# Mutating a nanobody against a DUF2393 domain-containing protein

The target was a DUF2393 domain-containing protein from a Calditrichota bacterium.

Target sequence: MLKQMVLFVATFFLLNSSGCGENSVTGSADVRLIKNIEFTITDKINRGNELYVKGIVKNKNKSTVRPLWYVEGDFYSDNSFTLKLGGDNTSINYSLAKNETTIFELRFSSSKYNESDYPNFAVKNLRAFHEE

Starting nanobody sequence: EVQLVESGGGLVQTGGSLRLSCTASGSISSFFLFGWYRQVPGTQYELVAGIIMGGLTNYEDSVKGRFTISRDNAKNTLYLQMNSLKPEDTGMYYCAGRLHGDDDRSWGQGTQVTVSS

The site centred on a target loop, Asn93 to Lys98, and the following strand, Asn99 to Ile103. It offered an aromatic ring at Tyr94, a negative charge at Glu100 and backbone groups for hydrogen bonding. The nanobody met it with its framework and its three complementarity-determining regions (CDRs).

All structures and binding outcomes here were computed, not measured. Residues are numbered sequentially along each chain, without an antibody numbering scheme. Each trial mutated the best nanobody so far, called the parent sequence.

## Trial 1: L33N and R105H

Against the parent sequence, L33N with R105H was computed to be negative for binding. In CDR1, Leu33 had rested against target Tyr94, while Arg105 in CDR3 had formed a salt bridge with target Glu100 and a hydrogen bond to the Ser95 backbone. The variant could not be placed reliably. Asparagine offers little nonpolar surface and histidine is shorter than arginine and mostly neutral, so either could have contributed.

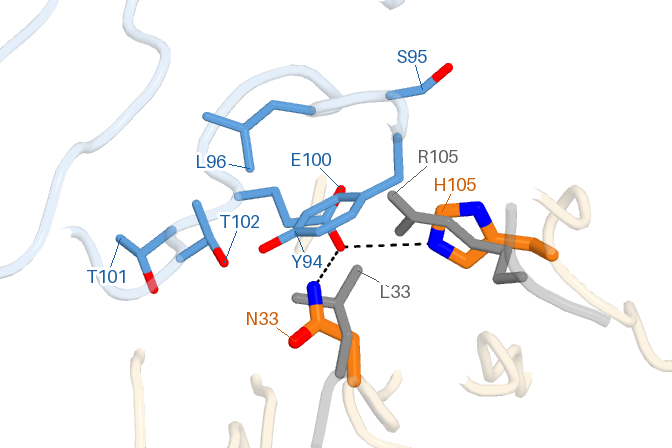
L33N and R105H near target Tyr94, Ser95 and Glu100, with old side chains gray, new ones orange and target residues blue. Dashes in these pictures mark polar contacts in a single prediction; the description keeps to bonds found in a majority of the models.

## Trial 2: N58D, R98Y, D103F and R105Q

With N58D, R98Y, D103F and R105Q, the nanobody was expected to bind less tightly. Its Asn58 had hydrogen-bonded to the backbone of target Asn99, Arg98 had engaged target Asn93 and Tyr94, and Asp103 had only grazed that pair. No dependable binding mode emerged. Glutamine at 105 cannot form a salt bridge, one plausible cause among several.

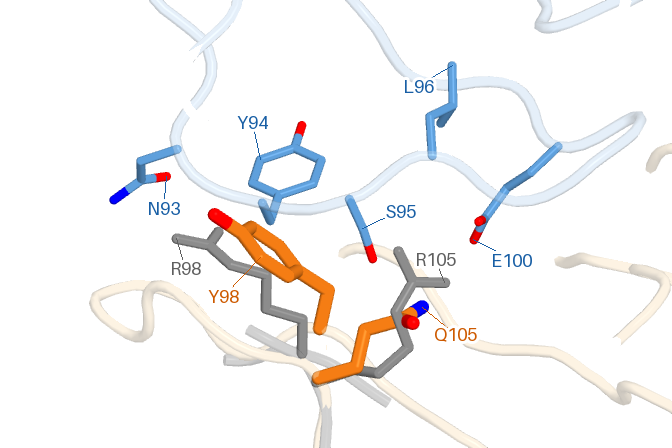
R105Q and R98Y overlaid on the parent pose, near target Asn93, Tyr94 and Glu100.

## Trial 3: R98K, D103Y and R105S

The R98K, D103Y and R105S variant was predicted to lose affinity. Lysine kept the charge at 98, but serine at 105 was uncharged and probably too short to reach target Ser95 and Glu100. Tyrosine added bulk at the interface edge. With the complex left uncertain, these effects could not be separated.

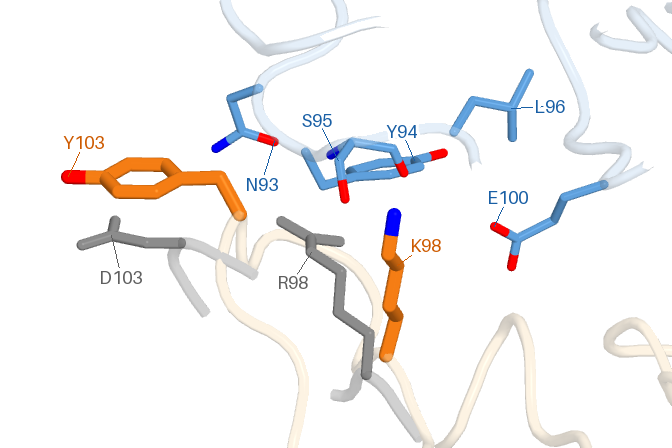
R98K and D103Y overlaid on the parent pose, near target Asn93 and Tyr94.

## Trial 4: F32L and L33S

Carrying F32L and L33S, the modelled complex appeared less stable than that of the parent sequence. Both CDR1 residues had lain against target Tyr94, and the variant had no well-defined placement. Leucine remains hydrophobic whereas serine is small and polar, making L33S the likelier cause, although it was not tested alone.

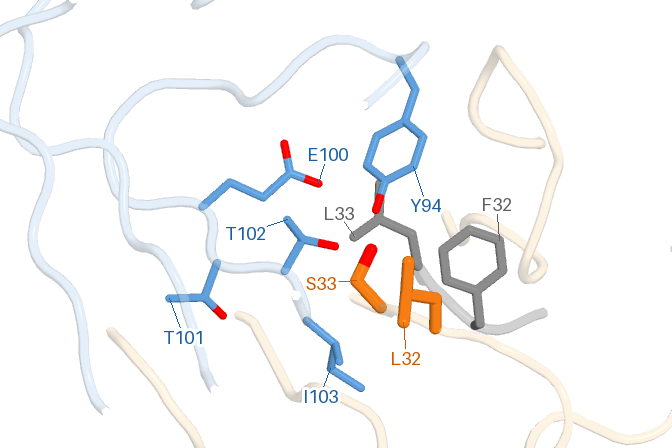
F32L and L33S near target Tyr94, Thr102 and Ile103.

## Trial 5: R105K

Introduced into the parent sequence, R105K produced a loss in predicted binding. Arg105 had linked target Glu100 and the Ser95 backbone, and with lysine the docking became unreliable. Positive charge alone was therefore insufficient here. Arginine's longer reach and flat guanidinium group, which donates hydrogen bonds in several directions, probably let it serve both partners.

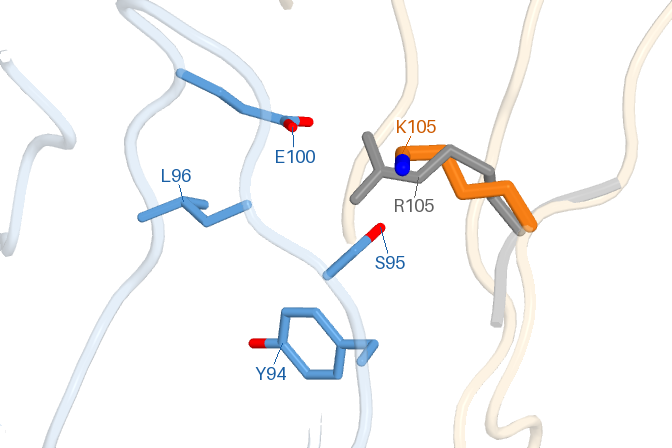
R105K overlaid on the parent pose, near target Ser95 and Glu100.

## Trial 6: R98F and R105Y

With R98F and R105Y introduced, the computed affinity fell. Aromatic rings replaced the arginines that had hydrogen-bonded to target Asn93 and Ser95, and no convincing complex resulted. Losing the charge opposite target Glu100, or fitting rigid rings against the loop, could have been responsible.

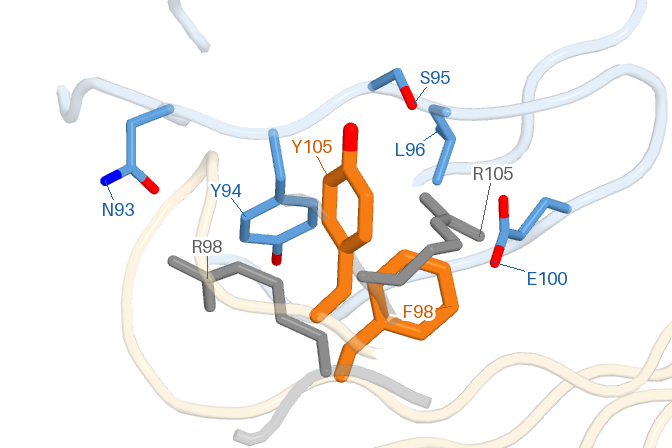
R105Y and R98F overlaid on the parent pose, near target Asn93, Tyr94 and Glu100.

## Trial 7: I52Y, N58R and D103E

The computed effect of I52Y, N58R and D103E on binding was negative. In CDR2, Ile52 had lightly touched target Ile56 and Thr101, and Asn58 had bonded to the backbone of target Asn99. Larger replacements may have crowded these strands, while D103E lengthened a peripheral acid. The variant's position was too uncertain to confirm this, and the starting nanobody remained the parent sequence.

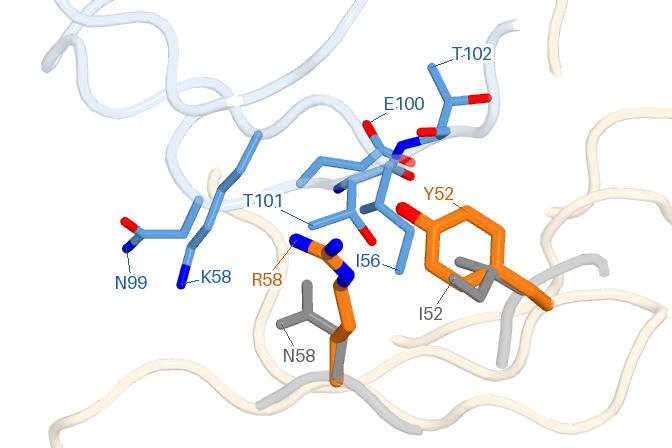
N58R and I52Y overlaid on the parent pose, near target Ile56, Asn99 and Thr101.

## Trial 8: I52L, L56Y and H100Y

With I52L, L56Y and H100Y, the nanobody was expected to bind more tightly. Glancing CDR2 contacts became close packing: Leu52 settled against target Ile56 and Thr101, and Tyr56 against target Ile56. In CDR3, Tyr100 brushed target Tyr94, whereas histidine had made no lasting contact.

The nanobody also shifted. Its Phe32 and Leu33 left target Tyr94, with Phe32 moving to target Thr102 and Ile103. Its Tyr37 left target Ala97, and Asn58 gained a hydrogen bond to target Lys58. Better coverage of the strands' nonpolar surface may explain the gain, but no mutation was isolated. All three were carried forward.

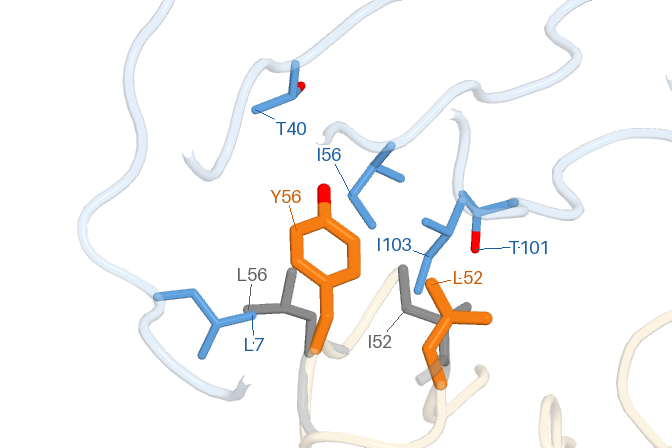
I52L and L56Y near target Ile56, Thr101 and Ile103, with the old nanobody overlaid on the new pose.

## Trial 9: R98F

The R98F variant was predicted to lose a great deal of affinity. In the new parent sequence, Arg98 had lain against target Tyr94, bonded to the Ser95 backbone and paired with Glu100. Phenylalanine gave no trustworthy placement. It removed those polar contacts, but its broad, rigid ring may simply have fitted poorly beside target Tyr94.

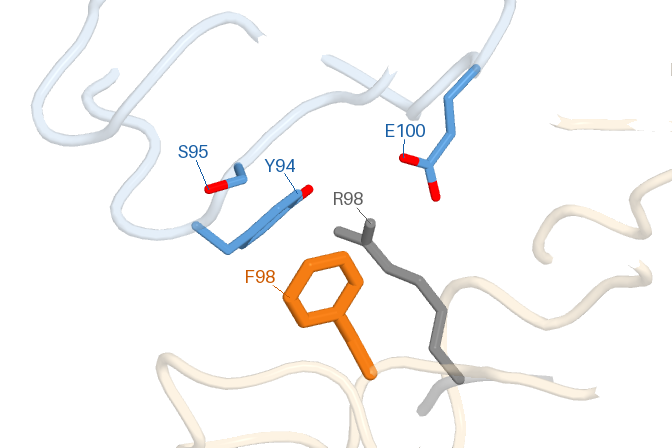
R98F near target Tyr94, Ser95 and Glu100.

## Trial 10: F32R, L33P, Y100R and G101I

Carrying F32R, L33P, Y100R and G101I, the modelled complex appeared far less stable. Nanobody Phe32 had covered target Thr102 and Ile103, Leu33 had met target Glu100, and Tyr100 and Gly101 had skimmed target Tyr94. No clear arrangement survived. Charge on a nonpolar patch, or backbone restrictions from adding proline and removing glycine, could have disrupted it.

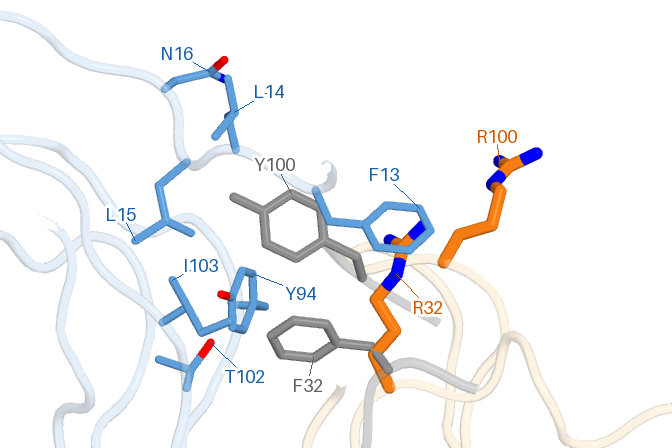
Y100R and F32R overlaid on the parent pose, near target Phe13, Tyr94, Thr102 and Ile103.

## Trial 11: R98L

Introduced into the parent sequence, R98L produced a gain in predicted binding and was kept. Leucine retained the packing against target Tyr94 while giving up arginine's bonds to Ser95 and Glu100. The pose shifted again: nanobody Leu33 returned from target Glu100 to Tyr94, Tyr37 regained target Ala97, and Asp103 met target Asn93. Contacts of Phe32 with target Thr102 and of Asn58 with target Lys58 were lost.

The salt bridge from position 98 was thus dispensable. Since phenylalanine had fared much worse in the same background, shape probably mattered more than hydrophobicity alone.

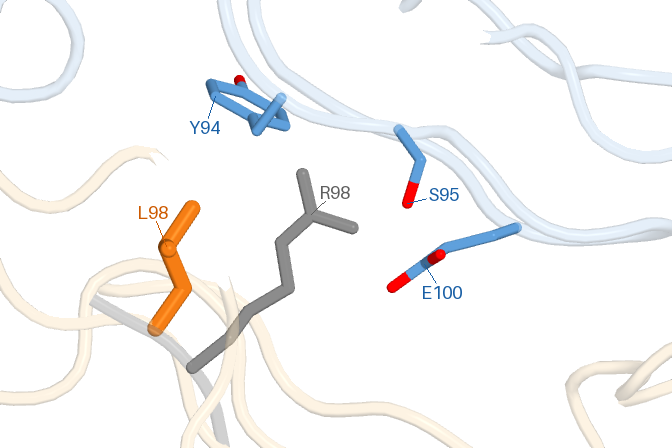
R98L near target Tyr94, Ser95 and Glu100.

## Trial 12: F32M, M53W, N58Y and Y100F

With F32M, M53W, N58Y and Y100F introduced, the computed affinity fell sharply. In the parent sequence, Phe32 had contacted target Tyr94, Asn58 target Thr101, and Tyr100 target Phe13, while Met53 had just reached target Ile103. The variant could not be docked with confidence. Large rings at 53 and 58 may have overfilled the space along the strand, though any of the mutations could have contributed.

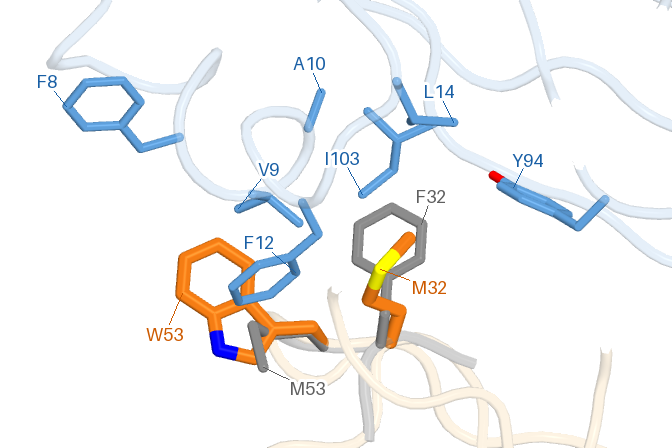
F32M and M53W overlaid on the parent pose, near target Phe12, Tyr94 and Ile103.

## Trial 13: Y56E

Against the parent sequence, Y56E was computed to be strongly negative for binding. Nanobody Tyr56 had only grazed target Thr101 in this pose, yet glutamate left the whole complex ill-defined. So slight a contact did not explain so large a loss.

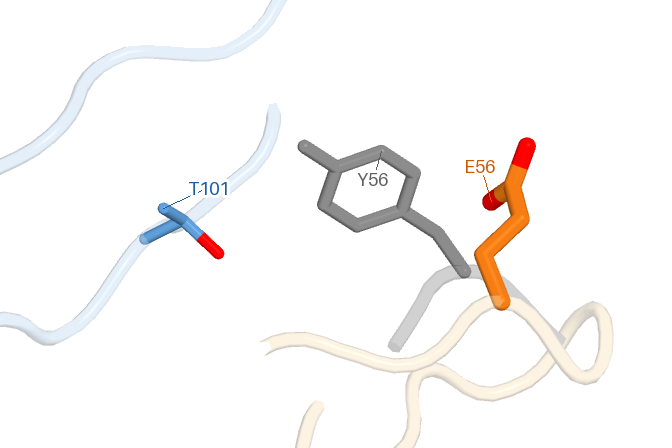
Y56E overlaid on the parent pose, near target Thr101.

## Trial 14: F32I, L52R, L98I and Y100R

With F32I, L52R, L98I and Y100R, the nanobody was expected to bind much less tightly. Its Phe32 and Leu98 had both pressed against target Tyr94, Leu52 against target Thr102 and Ile103, and Tyr100 against target Phe13. No reliable new contacts could be assigned. The arginines may have put charge into largely nonpolar contacts, and isoleucine's branching near the backbone may have spoiled the fit.

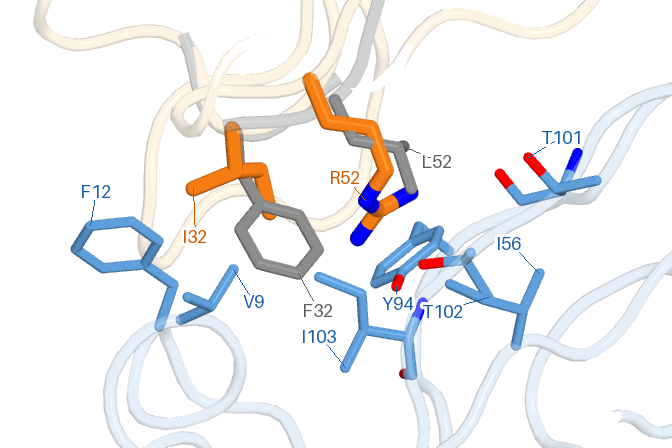
L52R and F32I overlaid on the parent pose, near target Ile56, Tyr94, Thr102 and Ile103.

## Trial 15: Y56R

The Y56R variant was predicted to lose much of its affinity. Tyrosine's faint contact with target Thr101 again gave way to an uncertain complex. Because both charges fared badly, position 56 seemed to prefer a neutral side chain with nonpolar surface, although the contacts did not establish why.

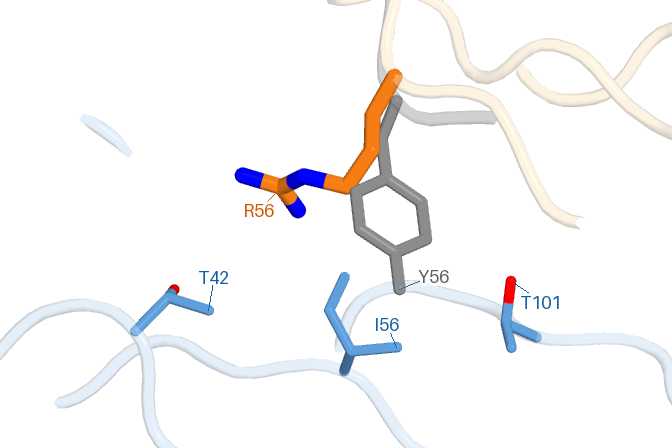
Y56R overlaid on the parent pose, near target Thr42, Ile56 and Thr101.

## Trial 16: F32L and D103T

Carrying F32L and D103T, the modelled complex appeared more stable, and both mutations entered the parent sequence. Leu32 kept the contact with target Tyr94, and Thr103 that with target Asn93. The unchanged partners left the gain unexplained, though a closer fit or removal of a charge may have helped. F32L was acceptable here, consistent with suspicion of L33S in trial 4, but the backgrounds differed.

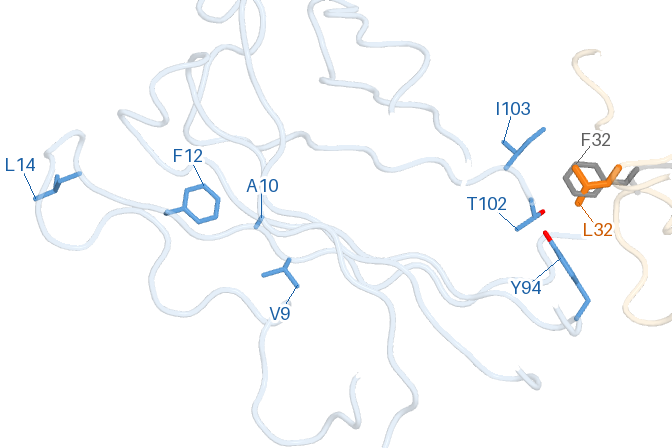
F32L near target Tyr94, Thr102 and Ile103.

## Trial 17: S29T, G55V, D102A and D104E

Introduced together, S29T, G55V, D102A and D104E produced a gain in predicted binding and were retained. Positions 29, 55 and 104 made no persistent target contact before or after, and Ala102, like the aspartate, only skirted target Asn93 and Tyr94. Elsewhere, nanobody Met53 gained packing against target Ile103. The benefit may have been indirect, through loop conformation, and could not be assigned to one mutation.

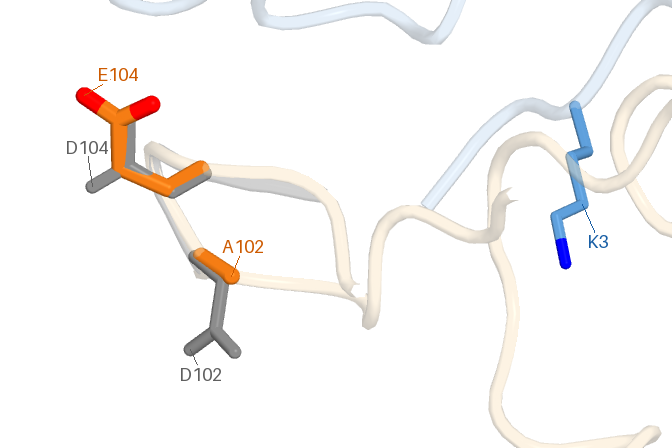
D102A and D104E, shown with target Lys3.

## The resulting nanobody

Trial 17 gave the best design, predicted to bind far better than the starting nanobody. It carried S29T, F32L, I52L, G55V, L56Y, R98L, H100Y, D102A, D103T and D104E, and its interface was modelled with confidence.

Final sequence: EVQLVESGGGLVQTGGSLRLSCTASGSITSFLLFGWYRQVPGTQYELVAGILMGVYTNYEDSVKGRFTISRDNAKNTLYLQMNSLKPEDTGMYYCAGLLYGATERSWGQGTQVTVSS

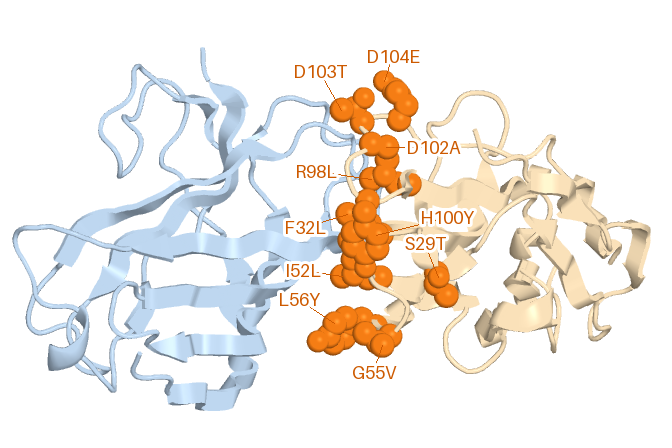
The final complex, with the target pale blue, the nanobody pale orange and side chains that differ from the start as orange spheres.

## What this target wants from a binder

The predictions favored aliphatic packing around target Tyr94, supplied by nanobody Leu32, Leu33 and Leu98. On the strands they favored neutral side chains with nonpolar surface: Leu52 against target Ile56, Thr101 and Thr102, Met53 against target Ile103, and Tyr56 against target Ile56.

Among polar contacts, they favored keeping Arg105, which joined target Ser95 and Glu100. Nanobody Asn58 bonded to the backbone of target Asn99, though it was never mutated alone. The framework, which went untested, supplied hydrogen bonds from Tyr37 to target Glu100, from Gln44 to target Thr64, and from the Leu47 backbone to that of target Lys98.

The clearest choices to avoid were lysine at 105, phenylalanine at 98, and glutamate or arginine at 56, each of which lowered predicted binding on its own. Combined mutations gave weaker grounds for avoiding other replacements of Arg105, polar residues or proline at 33, arginine at 32, 52 or 100, and bulkier side chains at 52, 53 and 58.